Biochemist: The target is a putative tail fiber protein from an unclassified Caudoviricetes phage, possibly just one domain, and the binder is an 88-residue minibinder.

Target: MSVLLKNNARTTLATAISSVDTLIRVRVGHGDMFPTPTKPEEWFPVTIEDESGNIEVCRASLRNGDAISVQRGAEGSQARAFIAGAAVELRLTAGALADLKGMGGAGKLLLNITDAKLEGQ

Starting binder: MKKFFVKGMAEGEPVEIAEIEANSIEEAAEKAIEAVKEYYKSKGLKFESISKPKYDTKYKSEKNPPISFEVLSNGKTIFIGIHSVEED

Predicted complex (target, then binder):
């Protein structure tokens, strides 16, 4: 696995999704904020959050423009429906950190991790 | 010839639909369409339609611009993508 990260990837859903939809669409022109997986092992985390504070973590495997293909309900989250306007963000997740740790830094970082500390102290 | 993987989603999980060889992105797209149709037929999946290839020219990937297709299956849109495996 090779996680991709990118600073300031924040947008909203352009169209509503059900709990089983695997294609999400973000606001026109906002897809460029997110990484583009070009190899089979590449992925990036996507977090969806609505105004009620419901949160789902997804794993993106493909992006073309504003369309992103995701595996739903990742990292112990629950797949659920979201309406258009729900926040869609690339957030550094536990799974992304585990991927980096497991590879000894073999993954390519598109983003400097600021304020994050990987420490026992 | 270059090697490409055709990837999609089935039952909510990423799946590798096919591995194809082609001399160009355009040829890869043509072969991927046929591979997707065959995959759906062989797995008994409902195949309603597939879009024309979408090339994303907004990104700076001169050799392997992202190519995607949209397959309609059971009223849901499934994203299919093509990845090159030989660019390192």

How do they fit together?

Structural biologist: Every structure and outcome here is inferred by computation, not observed. The binder lays its strands against the target. Its Phe79 sits among target Leu23, Leu62, Arg63, Asn64 and Ser69. Binder Phe5 and Lys7 meet target Pro40, while binder Met9, Glu13 and Pro14 gather around target Gln71. Binder Glu70 and Lys76 form salt bridges with target Arg25 and Asp21, respectively. Each step is compared with the parent sequence, the best design up to that point.

Biochemist: Suppose p.Lys76Arg is introduced. What happens to binding?

Structural biologist: It is predicted to improve, so the edit is kept. Arginine, on strand 5, still rests against target Val20, but this model lacks the salt bridge to Asp21. Binder His83 gains a hydrogen bond to the target's Pro37 backbone. The local contacts don't explain the gain.

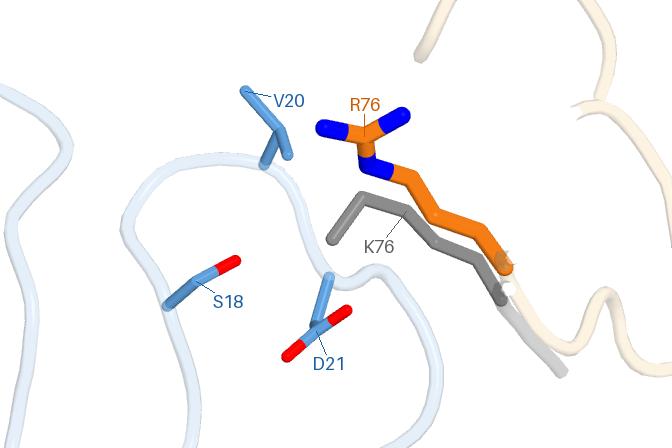
The p.Lys76Arg edit near target Ser18, Val20 and Asp21, with the old side chain gray, the new one orange and target residues blue. The close-ups each come from a single predicted structure, whose polar contacts are dashed; the description keeps to bonds found in a majority of the models.

Biochemist: How does p.Met9Gln alter recognition?

Structural biologist: Predicted recognition worsens, and methionine stays. On strand 1, it lies against target Thr22 and Gln71. Glutamine keeps the first contact and hydrogen-bonds to target Ser69 and the Val70 backbone. Those bonds may not repay the cost of stripping water from an amide.

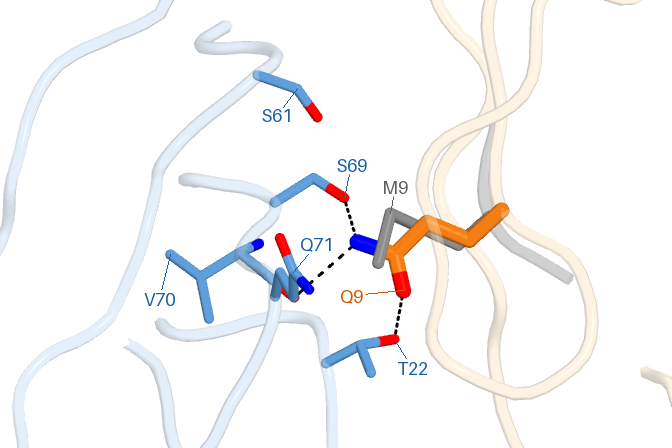
The p.Met9Gln edit with target Thr22, Ser69, Val70 and Gln71.

Biochemist: Does the binder attach better after p.Gly8Leu?

Structural biologist: No, it is predicted to attach far less well, and no reliable bound arrangement emerges. Gly8, on strand 1, only grazes target Leu62. There may be no room for a side chain, either at the interface or within the binder's fold.

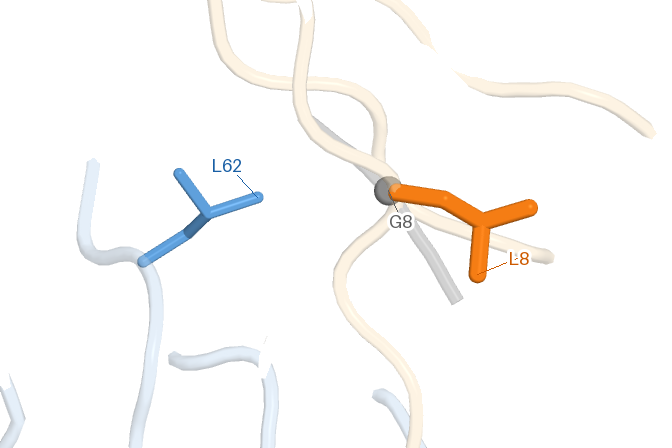
The p.Gly8Leu variant laid onto the earlier design's pose, near target Leu62.

Biochemist: What would p.Glu70Tyr do?

Structural biologist: Binding would probably weaken sharply, and the binder cannot be placed with confidence. Glutamate on strand 4 pairs with target Arg25. Tyrosine removes the charge and adds a bulky ring, and either could be responsible.

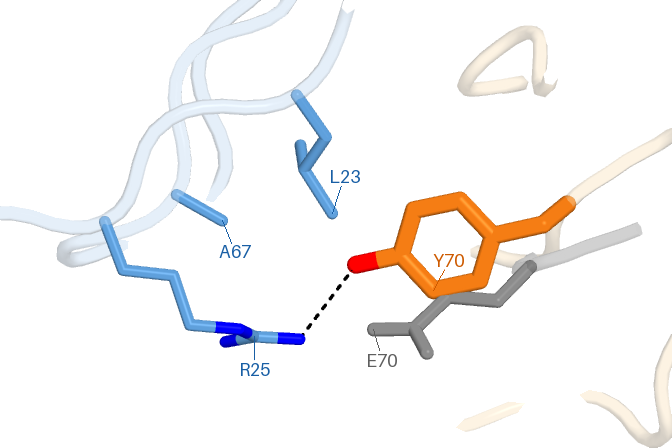
The p.Glu70Tyr edit with target Leu23, Arg25 and Ala67.

Biochemist: How does recognition respond to p.Phe79Met?

Structural biologist: It improves in the prediction, and the edit joins the parent sequence. Methionine, on strand 5, retains the ring's contacts with target Leu23, Leu62, Ala67 and Ser69, but leaves Arg63 and Asn64. Binder Glu70 now also touches target Leu23. A flexible nonpolar chain may fit this largely greasy patch better than a rigid ring.

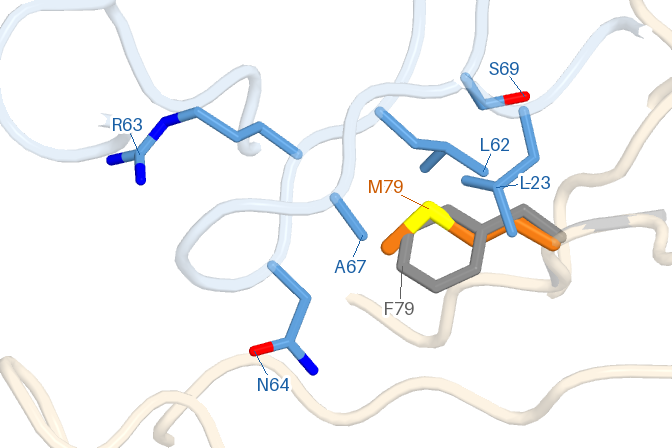
The p.Phe79Met edit among target Leu23, Leu62, Ala67 and Ser69.

Biochemist: Is attachment better with p.Gly81Leu?

Structural biologist: No, it is predicted to be about as before, so glycine remains. Leucine reaches from strand 5 to target Leu62, which glycine hardly meets, and to Asn64. But binder Phe5 and Lys7 lose their hold on target Pro40, so gains and losses may cancel.

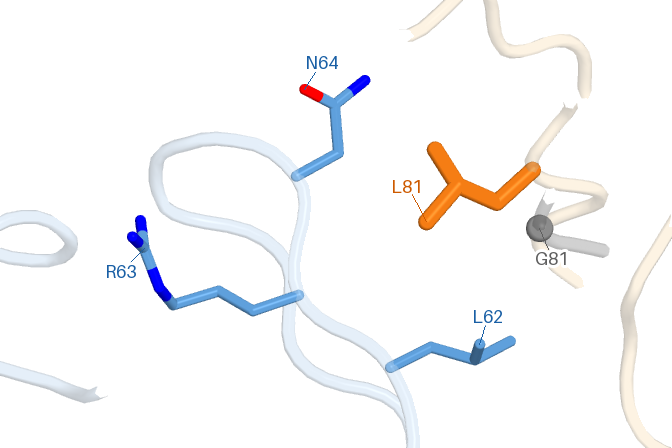
The p.Gly81Leu edit with target Leu62, Arg63 and Asn64.

Biochemist: Suppose we introduce p.Phe5Trp/p.Ile67Val. What happens?

Structural biologist: Binding likely improves, and both edits are carried forward. On strand 1, phenylalanine contacts target Pro40 alone. Tryptophan spreads across target Thr38, Lys39, Pro40 and Leu62 and hydrogen-bonds to the Thr38 backbone, which suits a broad ring bearing an NH donor. On strand 4, Ile67 skims target Asn64, while valine has no lasting contact. Tryptophan is the plausible contributor, but neither edit is tested alone.

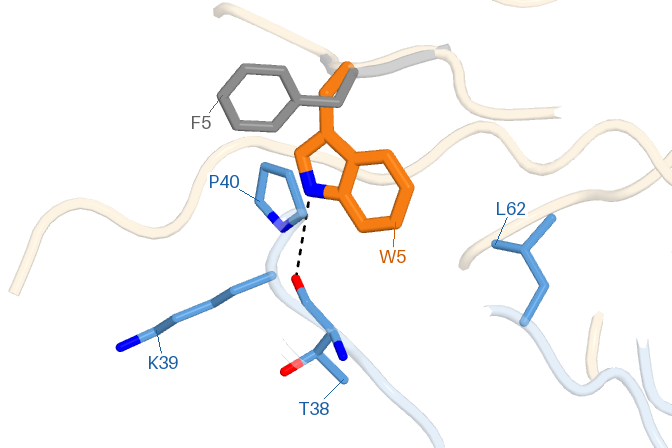
The p.Phe5Trp edit with target Thr38, Lys39, Pro40 and Leu62.

Biochemist: How does p.Met79Lys affect recognition?

Structural biologist: Predicted recognition is far worse, with no trustworthy placement of the binder. Lysine is flexible like methionine, but would bring a charge to target Leu23, Leu62 and Ala67, near the positive Arg63. This patch seems to need a nonpolar partner, so methionine stays.

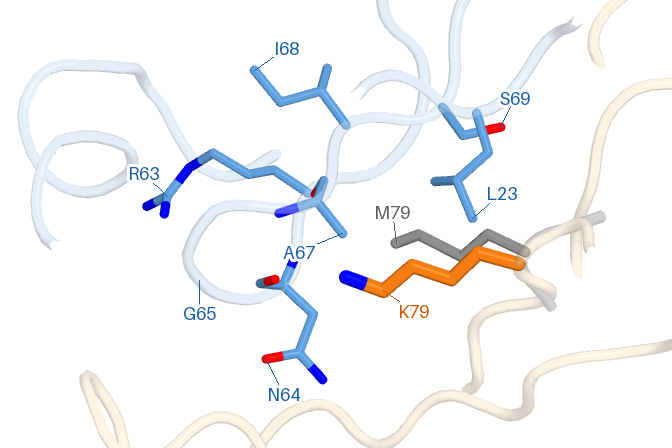
The p.Met79Lys variant laid onto the earlier design's pose, near target Leu23, Arg63, Ala67 and Ser69.

Biochemist: Does p.Met9Gln/p.His83Asn give better attachment?

Structural biologist: No, the model favors the parent sequence. Gln9 again trades methionine's nonpolar contacts, here with target Val70 and Gln71, for hydrogen bonds. On strand 5, histidine lightly touches target Thr36, Pro37, Thr38 and Leu62, and asparagine brushes just Pro37 and Thr38. The decline agrees with the earlier glutamine result, leaving asparagine's share unclear.

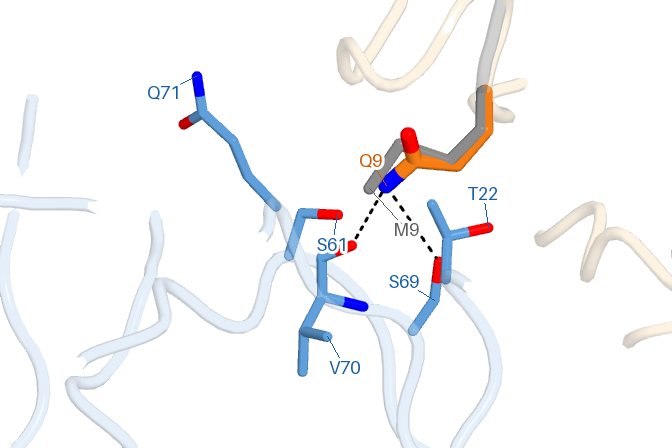
The p.Met9Gln edit beside target Thr22, Ser69, Val70 and Gln71.

Biochemist: What would follow from p.Glu16Gln/p.Asp56Asn?

Structural biologist: Binding would probably weaken, so neither is kept. Each turns an acid into an amide. Position 16, on strand 2, loses its contact with target Pro40, while loop position 56 goes from leaning on target Asn64 to hydrogen-bonding with it. Binder Trp5 also loses its bond to target Thr38, which may outweigh the new one.

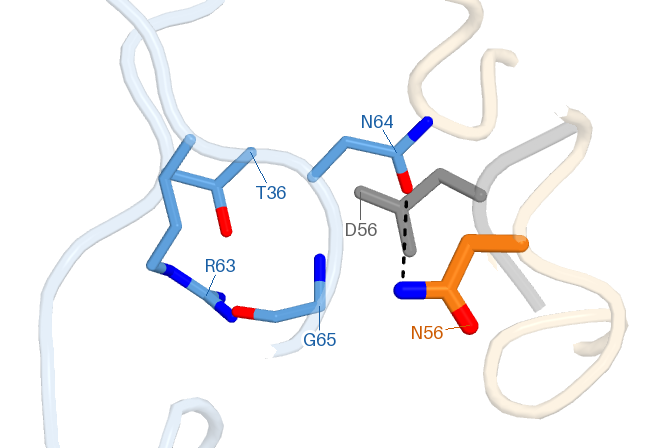
The p.Asp56Asn edit with target Arg63, Asn64 and Gly65.

Biochemist: How does p.Pro14Trp/p.Glu86Gln change recognition?

Structural biologist: It worsens greatly in the prediction, and the pair is dropped. Proline on strand 2 touches target Gln71, whereas tryptophan also covers Ala60 to Leu62, Ser69 and Val70. Loop position 86 loses a faint contact with target Lys39. Meanwhile binder Trp5 comes away from target Thr38 and Lys39, so the new ring may gain its surface by shifting the binder.

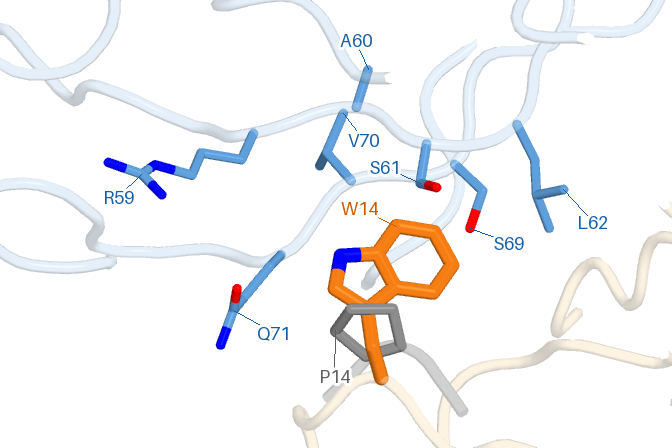
The p.Pro14Trp edit with target Ala60, Ser61, Leu62, Ser69, Val70 and Gln71.

Biochemist: Does the binder hold better after p.Arg76Glu?

Structural biologist: No, predicted attachment is about the same, and arginine stays. In the current parent sequence it does form a salt bridge with target Asp21, besides resting on Val20. Glutamate gives up the bridge and only skims Val20. That charge pair apparently contributes little, perhaps because water competes for it.

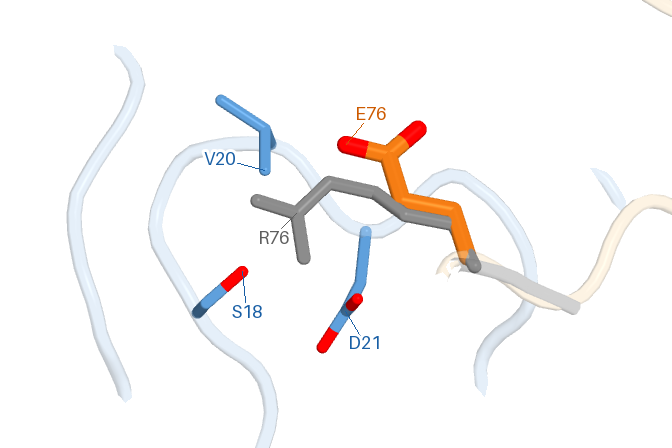
The p.Arg76Glu edit near target Ser18, Val20 and Asp21.

Biochemist: Suppose the edits are p.Tyr55Phe/p.Ile80Leu. What then?

Structural biologist: Binding is expected to weaken greatly, so both are discarded. Before and after, loop position 55 scarcely meets target Asn64, and position 80 on strand 5 scarcely meets target Leu62. These contacts don't explain the loss. Binder Met9 does leave target Val70 and Gln71, so a change within the binder may disturb its fit.

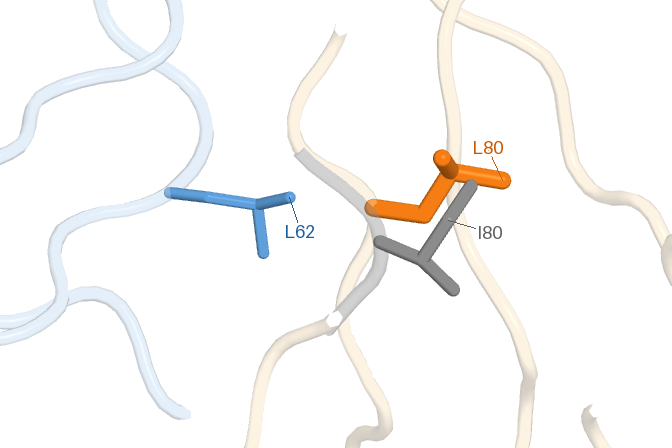
The p.Ile80Leu edit near target Leu62.

Biochemist: What does p.Met9Leu/p.Ile78Tyr do to recognition?

Structural biologist: Modelled recognition becomes far worse, and the parent sequence stands. Leu9 keeps target Thr22 and Val70 but loses Gln71. On strand 5, Tyr78 makes only the marginal contact with target Thr22 that isoleucine does. Binder Trp5 slips off target Thr38 and Lys39. Either leucine's branching or tyrosine's bulk could be the cause.

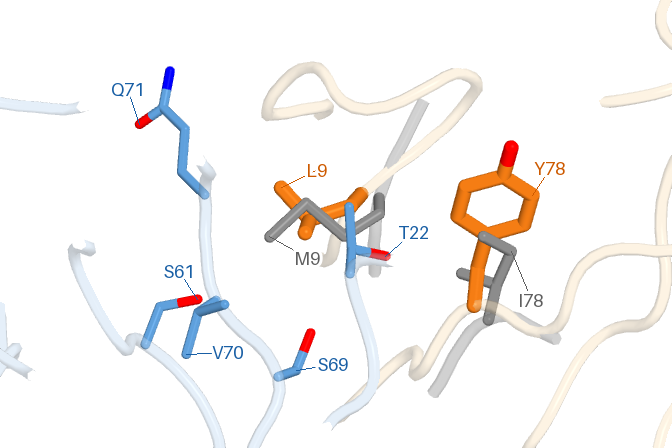
The p.Met9Leu/p.Ile78Tyr variant near target Thr22, Val70 and Gln71.

Biochemist: Is attachment better with p.Lys7Gln/p.Ile80Arg?

Structural biologist: No, it is predicted to be far poorer, and neither is kept. Glutamine on strand 1 loses lysine's hydrogen bond to the target's Pro40 backbone. Arg80, like isoleucine, hardly reaches target Leu62, and its charge may unsettle the binder's own core. Binder Trp5 again loses target Thr38 and Lys39.

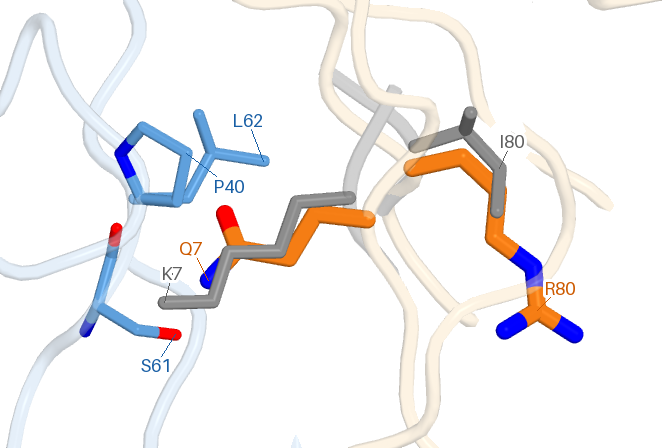
The p.Lys7Gln/p.Ile80Arg variant with target Pro40, Ser61 and Leu62.

Biochemist: What would p.Tyr59Asp/p.His83Trp do to binding?

Structural biologist: It would probably weaken markedly, so the pair is set aside. Loop residue Tyr59 lies against target Thr36, whereas aspartate hydrogen-bonds to it and pairs with target Arg63. Trp83 firms up histidine's light contacts with target Thr38 and Leu62 and bonds to the Pro37 backbone. But binder Trp5 loses Thr38 and Leu62, suggesting that the two rings compete.

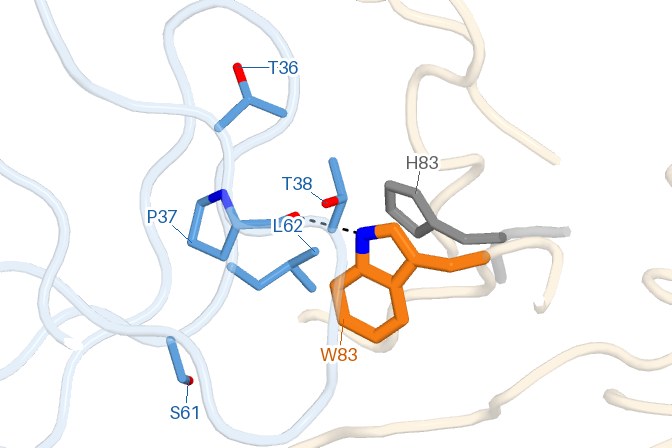
The p.His83Trp edit with target Pro37, Thr38 and Leu62.

Biochemist: How does p.Asp56His/p.His83Leu alter recognition?

Structural biologist: Predicted recognition worsens, so the parent sequence is unchanged. His56 rests on target Asn64, as aspartate does. Leu83 settles against target Thr38, Lys39, Pro40 and Leu62, the very surface binder Trp5 uses, and Trp5 loses Thr38 and Lys39. Competition is again plausible, though the edits aren't separated.

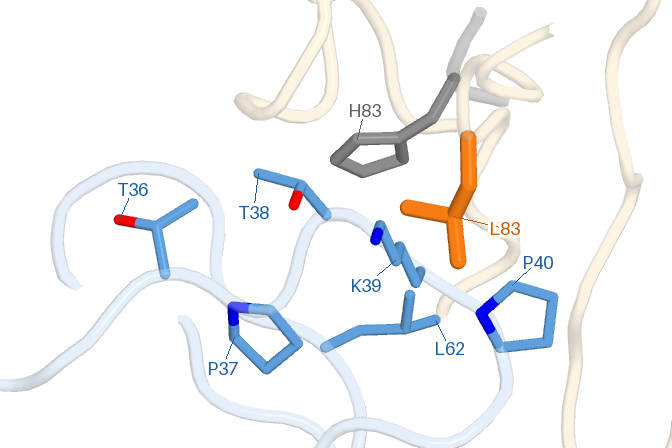
The p.His83Leu edit with target Thr38, Lys39, Pro40 and Leu62.

Biochemist: Does p.Ser84Ala make it attach better?

Structural biologist: No, it is expected to attach about as before, and serine stays. On strand 5, both residues only brush target Thr38, so the hydroxyl seems to matter little.

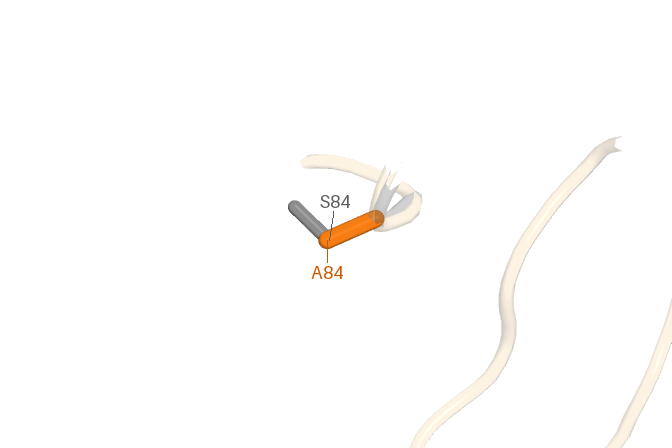
The p.Ser84Ala edit, with no target residue close enough to be drawn.

Biochemist: And if p.Tyr59Met is introduced?

Structural biologist: Probably little change in binding, so tyrosine remains. Methionine gives up the ring's contact with target Thr36, while binder Lys58 is no longer close to the like charges of target Lys6 and Arg63. These effects may offset each other, or both may be minor.

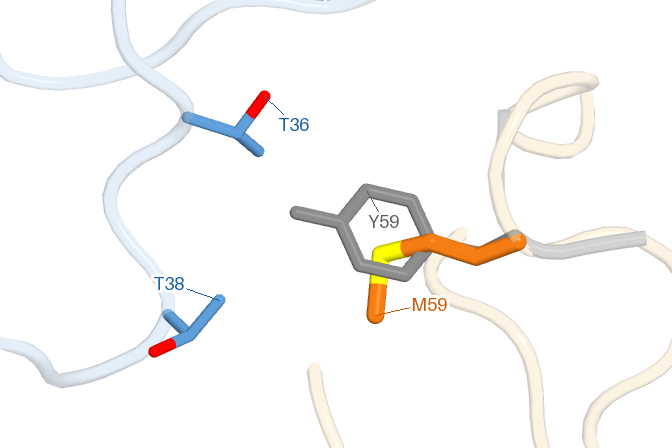
The p.Tyr59Met edit near target Thr36 and Thr38.

Biochemist: Which design is best overall?

Structural biologist: The one carrying p.Phe5Trp/p.Ile67Val/p.Lys76Arg/p.Phe79Met. Its predicted binding is far better than the starting design's, and its interface is modelled with confidence.

Final binder: MKKFWVKGMAEGEPVEIAEIEANSIEEAAEKAIEAVKEYYKSKGLKFESISKPKYDTKYKSEKNPPVSFEVLSNGRTIMIGIHSVEED

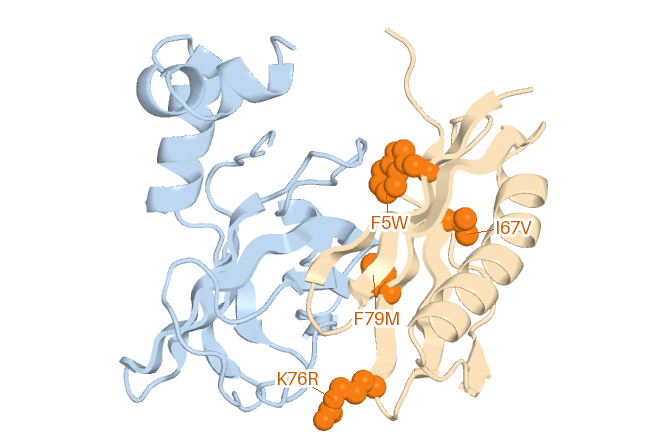
The whole final complex, with the target pale blue, the binder pale orange and side chains that differ from the start as orange spheres.

Biochemist: So what does this target want from a binder?

Structural biologist: The predictions favor a flexible nonpolar side chain at binder position 79, against target Leu23, Leu62 and Ala67, and methionine over glutamine at 9, by target Thr22, Val70 and Gln71. The best design also has a broad ring with a hydrogen-bond donor at 5, covering target Thr38 to Pro40, and many poorer variants loosen that contact. Around these, the predictions favor keeping an acid at 70 facing target Arg25. Binder Lys7 and Ser68 add hydrogen bonds to the target's Pro40 backbone and Asn64, respectively, though neither is tested alone.

Binder positions 76, 81 and 84 look more tolerant, as does 59 for methionine. The predictions argue against a positive charge at 79 and bulk at 8 or 70. Less certainly, since the edits come in pairs, they discourage changing Ile78 or Ile80, or putting large nonpolar groups at 14 or 83, where new contacts come with a loss of those made by binder Trp5.